Side-chain changes in a nanobody against a nucleotide modification associated domain

The site on this target, a nucleotide modification associated domain-containing protein, poses a mixed chemical problem. Nonpolar side chains lie among loops and strands that offer polar backbone groups, so a binder has to cover greasy surface while giving those groups suitable partners. All structures and binding effects described here are computed predictions rather than measurements.

Target sequence: MKVAALYVETDGCYFGLPDVDPWDEARDARKYDGPWPVVSHSPCQRWGKMWFGQPLTVKRTGIRKRKGDDGGCFAHSHRVARLYGGVIEHPWGSWAWPHFGINVPPREGGWISSGLFDGGWTCCVEQGRYGHYARKPTLLLVYRIHPADLPDLDWGIGEPRLDPAVVERMGLKRAKRLGEVGARGGGMDSNPRIHTPLPFRDLLLGLARSADVAVRAA

Starting nanobody sequence: QVQLVETGGGLVQPGGSLRLSCTASGFTPSFGWMNWVRQAPGKGLEWLSGINLDNGYISYADSVKGRFTISRDNAKNTLYLQMNSLQPDDTAVYFCAREDFERKGGSYETTVYWGQGTQVTVSS

Modelled complex:
């Protein structure tokens, strides 16, 4: 079954795979309209803590960003995932969940219904349990997957990874901070092209390929 | 025995305001959501707003954002919906709905409880 990989890095981990159609920046994933299930890495910058942008830039340009002002990327991902099936990945704490009326799942794991009428399932999963170097709590939102097909993932709140050389050089507290994505002072975020670990990519593709086996009769 | 009871409906003129209340009784503290939902004459159910019972996250449907405000008084086990700038197309039965989640292995089972509803009519 083909899967459309939306909002992905050019020549990244979704390129060169059988039956995966990668939509990088050049293709503008907002133009995708089926028919395949999706894996969406929708842009999250306007859904995090600093959604409003830098104050000096606002003063200079007169342009104030609004929460969720991502050019419609999440709204598009939400629509196509509901229509064609698949999975949307965002960082833990994304404001997109409350903005679109999606139930915020427990951080410690487990699938919950995405909402009274939303029609999907959502969970929090730790990418560190799926090959990520640093602790990276992550929201997943899936559609058109039968509840019996939802996998029992490796649940739990992870710990920041510790590099013994960093602990020796900088102390335990700073080493812990460097073992988290988004920690001030550098962690995995020091690579501006954060790649999805291969075990985690394969998890997401598996979820999308479970979608719209639809002809699974009601 | 669990129960949800809505009050505060009635007749109001266009541009007016109402505050709906939903009193919950018999529920144990749990992970879940409280919601407001409405059904206009001849229409299906429309979700309006929800609040998470554990962490207090709030969400609104676009159709009511800026006009409606959800809030909760934990001490009274009461959910509120403040409705402002009401228009005739807000005429509906308004329901309180509670989603309770119970962990079963790797997933949560959802039980949904409904109140009886309260009528809101916006008319001159």

Numbering is sequential along each chain and follows no antibody scheme. Each step makes a mutation in the baseline, the best design so far, and is compared with it.

Step 1 changes Ser107 to Ile in the binder's third binding loop, CDR3, where the serine only grazes target Trp111. In this model, the mutation appears to leave the binder far better at binding the target. Ile107 rests against target Trp111 and Trp121, and binder Lys65 gains a hydrogen bond to the backbone of target His99. A branched hydrocarbon probably covers these aromatic rings better than a small hydroxyl side chain can. Ile107 joins the baseline.

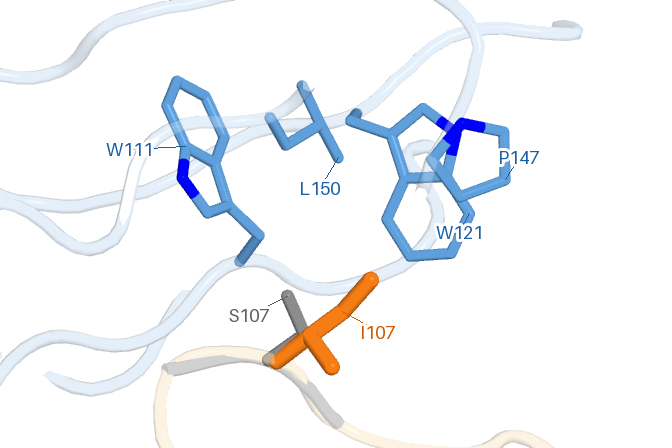
Ser107 to Ile, with the old side chain gray, the new one orange, and target Trp111, Trp121, Pro147 and Leu150 blue. Throughout, dashed lines are the polar contacts of just the one model drawn; the text follows the consensus of the predictions, so the two can differ.

Step 2 changes Gly106 to Tyr in CDR3. The glycine makes a backbone-to-backbone hydrogen bond with target Trp111. With this mutation, predicted binding stays about where it was. Tyr106 keeps that bond, contacts target Trp111, Pro151, Asp152 and Trp155, and hydrogen-bonds to the backbone of target Leu150. Elsewhere, binder Trp33 loses touch with target Val104. The added contacts bring no clear benefit, and the baseline keeps Gly106.

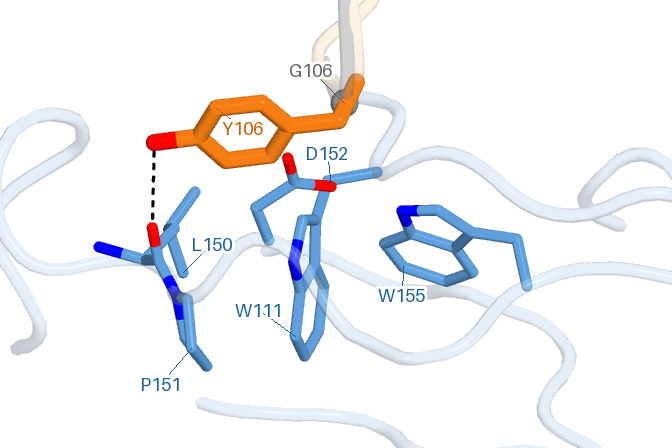
Gly106 to Tyr, with target Trp111, Leu150, Pro151, Asp152 and Trp155.

Step 3 changes Asn35 to Leu in CDR1, where the asparagine lies against target Leu116. For this variant, we'd expect binding to be weaker than the baseline's. Leu35 still meets Leu116, but binder Ser59 and Lys65 lose their contacts with target Pro98 and His99, respectively. The leucine may disturb how the neighbouring surface sits on the target. Asn35 stays.

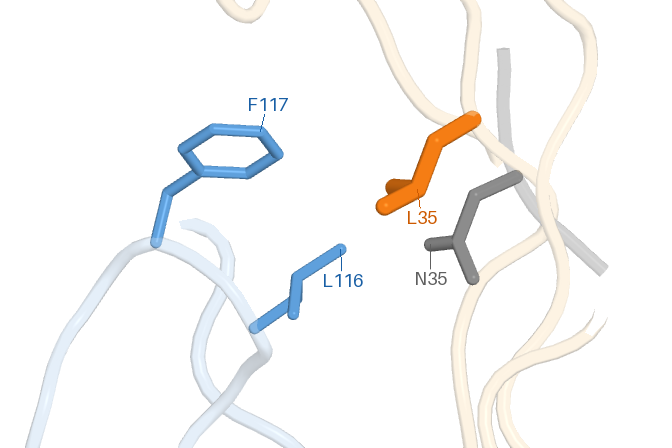
Asn35 to Leu, with target Leu116 and Phe117.

Step 4 changes Gly106 to Glu, at the CDR3 position whose backbone pairs with target Trp111. The predicted effect on affinity is strongly detrimental. The variant has no reliable modelled placement, so its contacts cannot be read. Repulsion from nearby target Asp152 is one possibility, since the larger but neutral tyrosine is tolerated. The baseline is unchanged.

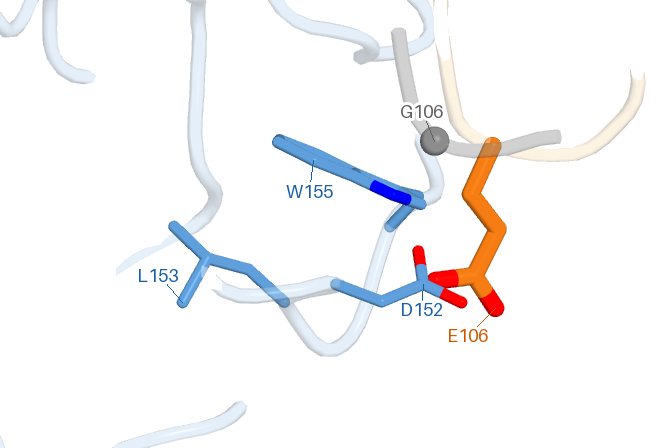
Gly106 to Glu, laid onto the earlier design's pose, with target Asp152, Leu153 and Trp155.

Step 5 changes Glu99 to Tyr in CDR3. The glutamate hydrogen-bonds to target Asn103 and leans on target Leu116. In this model, the mutation appears to leave the binder far worse at binding. Tyr99 contacts target Gly115 and Leu116 and bonds to the Leu116 backbone, but the Asn103 bond is gone and the binder shifts. The ring probably cannot fill the carboxylate's polar role. Glu99 stays.

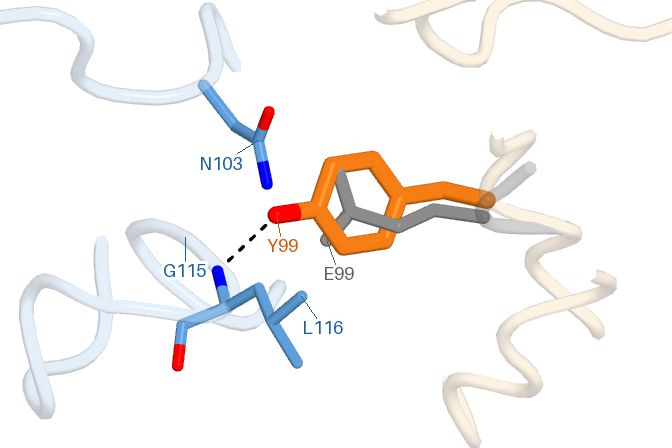
Glu99 to Tyr, with target Asn103, Gly115 and Leu116.

Step 6 changes Asn52 to Gln in CDR2, where the asparagine has no consistent contact with the target. Here, predicted binding gets better. Gln52 lies against target Asn103 and Val104, hydrogen-bonding to Asn103 and to the Val104 backbone. An extra methylene seems to bring the same amide within reach of these partners. Among other changes, binder Arg103 gains a bond to the backbone of target Gly109. Gln52 is carried forward.

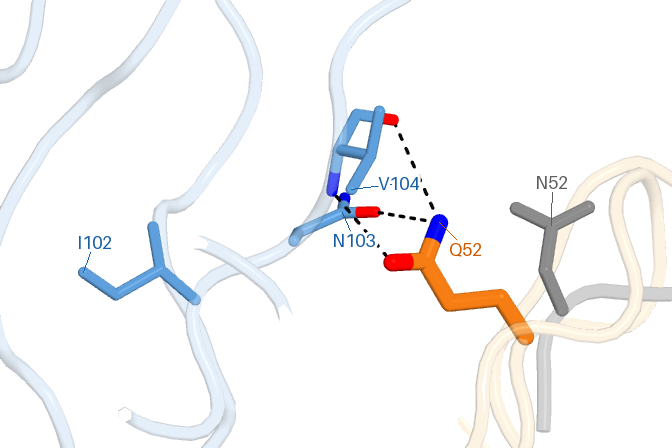
Asn52 to Gln, with target Ile102, Asn103 and Val104.

Step 7 changes the binder's Arg103 to Asn, at the CDR3 position that bonds to the backbone of target Gly109. For this variant, we'd expect binding to be much weaker than the baseline's. The asparagine finds no lasting partner, the binder shifts, and its framework Trp114 loses contact with target Phe117. The shorter side chain likely cannot span the gap that arginine bridges. Arg103 stays.

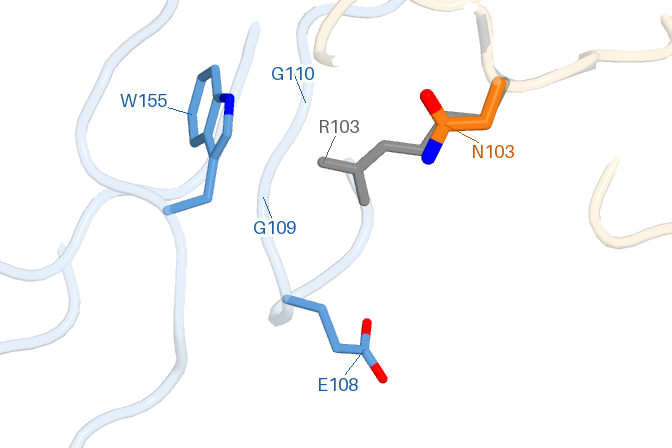
Binder Arg103 to Asn, with target Glu108, Gly109, Gly110 and Trp155.

Step 8 changes Gln52 to Thr in CDR2. The glutamine touches and hydrogen-bonds to target Asn103 and Val104. The computed effect on affinity is detrimental. Thr52 makes no persistent contact, and binder Tyr57 comes away from target Pro98. Like asparagine, threonine is polar but apparently too short here, so the baseline keeps Gln52.

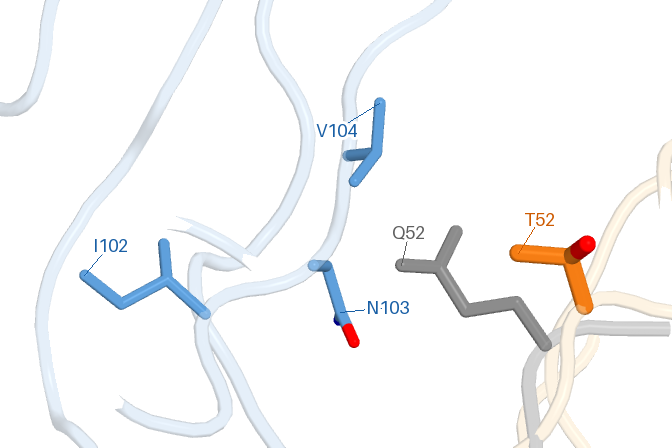
Gln52 to Thr, with target Ile102, Asn103 and Val104.

Step 9 changes Asn35 to Ile, at the CDR1 position next to target Leu116. In this model, the mutation appears to leave the binder worse at binding. Ile35 meets target Phe117 instead, and binder Glu99 gains a bond to the Leu116 backbone. These contacts do not explain the loss, though both leucine and isoleucine now suggest that a small polar residue suits this spot. Asn35 stays.

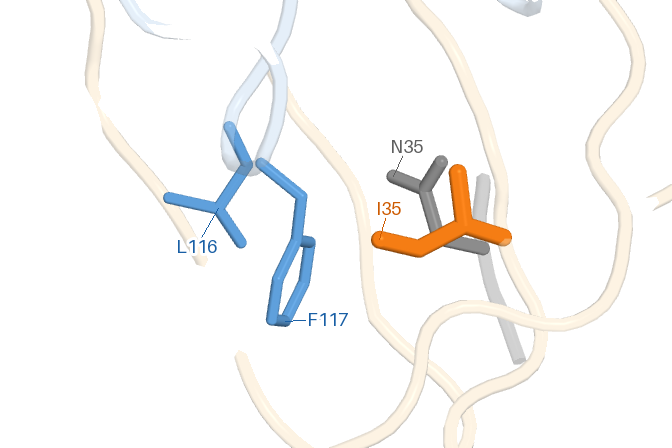
Asn35 to Ile, with target Leu116 and Phe117.

Step 10 changes Trp33 to Thr in CDR1. In the current baseline, the tryptophan lies against target Ile102 and Asn103. With this mutation, modelled binding gets better. Thr33 only brushes target Asn103, while binder Glu99 regains the hydrogen bond to that residue seen in the starting design. Removing the bulky ring may give this polar pairing room to settle. Thr33 enters the baseline.

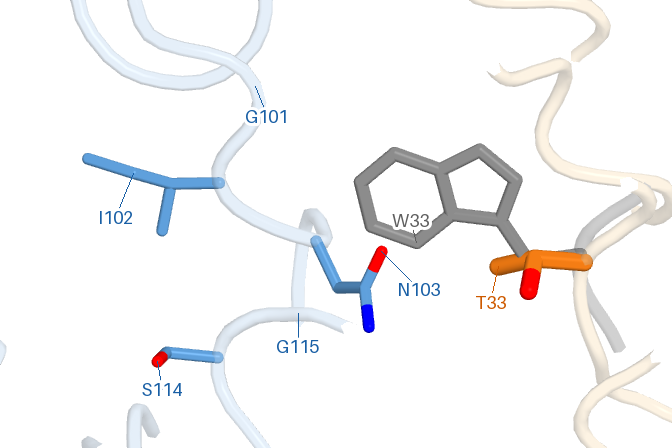
Trp33 to Thr, with target Gly101, Ile102, Asn103, Ser114 and Gly115.

Step 11 changes Phe31 to Arg in CDR1, where the ring covers target Pro106 and Ile112. For this variant, we'd expect binding to be on par with the baseline's. Arg31 keeps the Pro106 contact, gives up Ile112 and forms a salt bridge with target Glu108. The charge pair may roughly offset the lost nonpolar contact. Phe31 is retained.

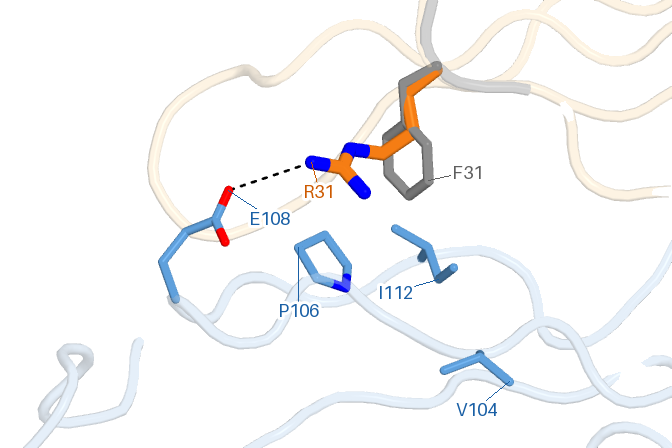
Phe31 to Arg, with target Val104, Pro106, Glu108 and Ile112.

Step 12 changes Tyr57 to Phe in CDR2. The tyrosine sits against target Trp95, Pro98 and Val104. No appreciable effect on affinity is expected. Phe57 touches the same residues, which suggests that the ring does the work and the hydroxyl adds little. The baseline keeps Tyr57.

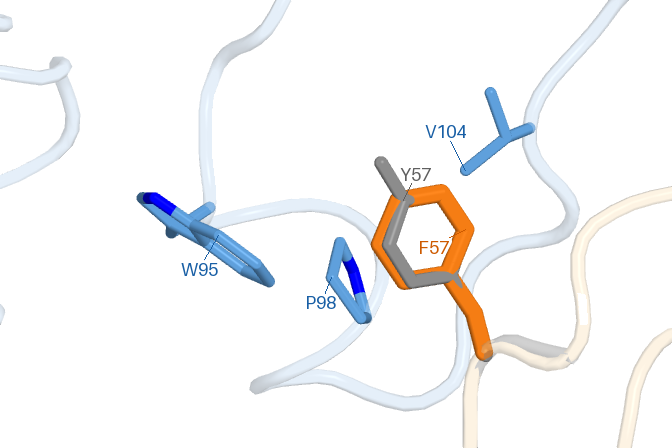
Tyr57 to Phe, with target Trp95, Pro98 and Val104.

Step 13 changes Glu99 to Lys, replacing the CDR3 acid that bonds to target Asn103 and contacts target Leu116. In this model, the mutation appears to leave the binder far worse at binding. Lys99 still touches Leu116 and bonds to the backbones of target Gly115 and Leu116, but the Asn103 bond is lost, as is the bond from binder Arg103 to target Gly109. As with tyrosine, new backbone bonds seem a poor substitute for what the carboxylate provides. Glu99 stays.

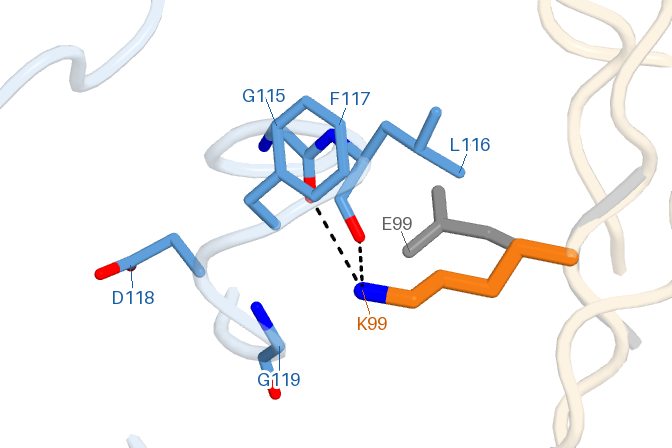
Glu99 to Lys, with the old binder laid onto the new pose beside target Gly115, Leu116, Phe117 and Asp118.

Step 14 changes Gly106 to Ser in CDR3, again at the backbone pairing with target Trp111. This time, predicted binding stays about where it was. Ser106 preserves the pairing and touches target Asp152, while binder Ile107 adds contact with target Leu150. Neutral side chains, small or large, appear to fit without helping. Gly106 remains.

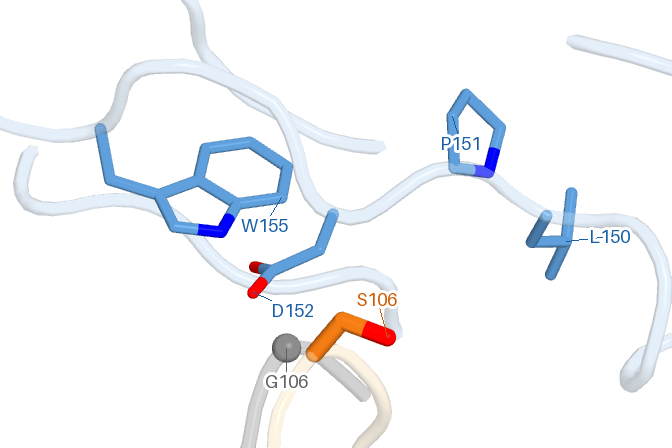
Gly106 to Ser, with target Leu150, Pro151, Asp152 and Trp155.

Step 15 changes Thr110 to Ile in CDR3, where the threonine has only marginal contact with target Ser113. For this variant, we'd expect binding to be weaker than the baseline's. Ile110 meets target Gly119, with the binder in a different pose. The threonine may help shape the loop, although the contacts do not establish a cause. Thr110 stays.

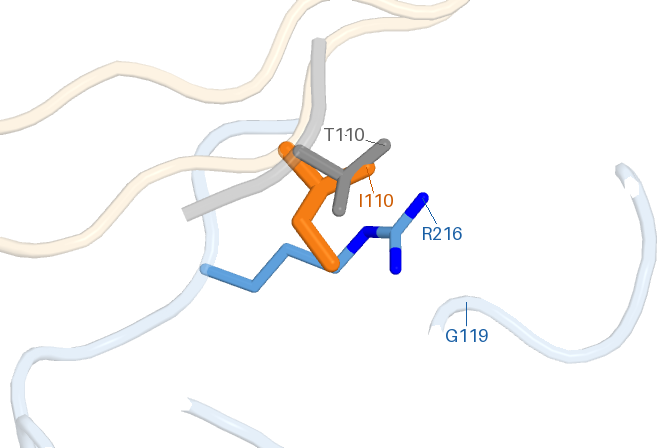
Thr110 to Ile, with the old binder laid onto the new pose beside target Gly119 and Arg216.

The best design overall carries Ser107 to Ile, Asn52 to Gln and Trp33 to Thr. It is predicted to bind far better than the starting nanobody, and its interface is modelled with confidence.

Final sequence: QVQLVETGGGLVQPGGSLRLSCTASGFTPSFGTMNWVRQAPGKGLEWLSGIQLDNGYISYADSVKGRFTISRDNAKNTLYLQMNSLQPDDTAVYFCAREDFERKGGIYETTVYWGQGTQVTVSS

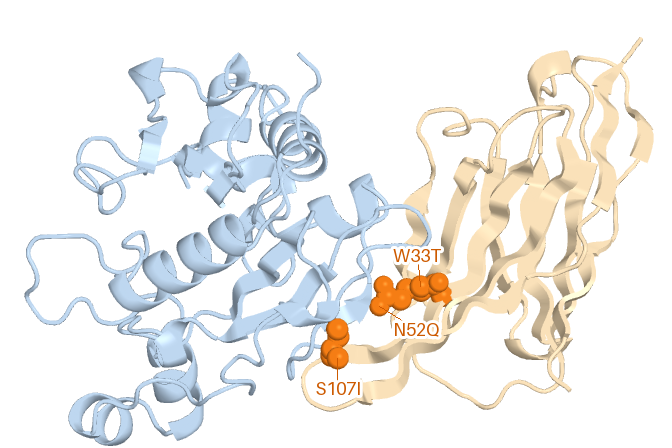
The whole final complex, with the target pale blue, the binder pale orange, and side chains that differ from the start as orange spheres.

The predictions favor a binder that covers the target's nonpolar patches. Binder Ile107 supplies a branched hydrocarbon for target Trp111, Trp121 and Pro147, flanked by binder Gly106 and Tyr108, whose backbones pair with Trp111. Either tyrosine or phenylalanine at binder position 57 suits target Trp95, Pro98 and Val104. Binder Val37, Leu45, Trp47, Val112 and Trp114 surround target Leu116 and Phe117, though no step tests them.

At polar positions, the predictions favor reach and a matching functional group: binder Gln52 for the backbone of target Val104, Glu99 for target Asn103, and Arg103 for the backbone of target Gly109. They also prefer threonine to tryptophan at binder position 33, and accept phenylalanine or arginine at 31. In the binder, they argue against shortening 52 or 103, replacing the acid at 99 with a ring or a base, placing glutamate at 106, and putting branched hydrocarbons in place of Asn35 or Thr110.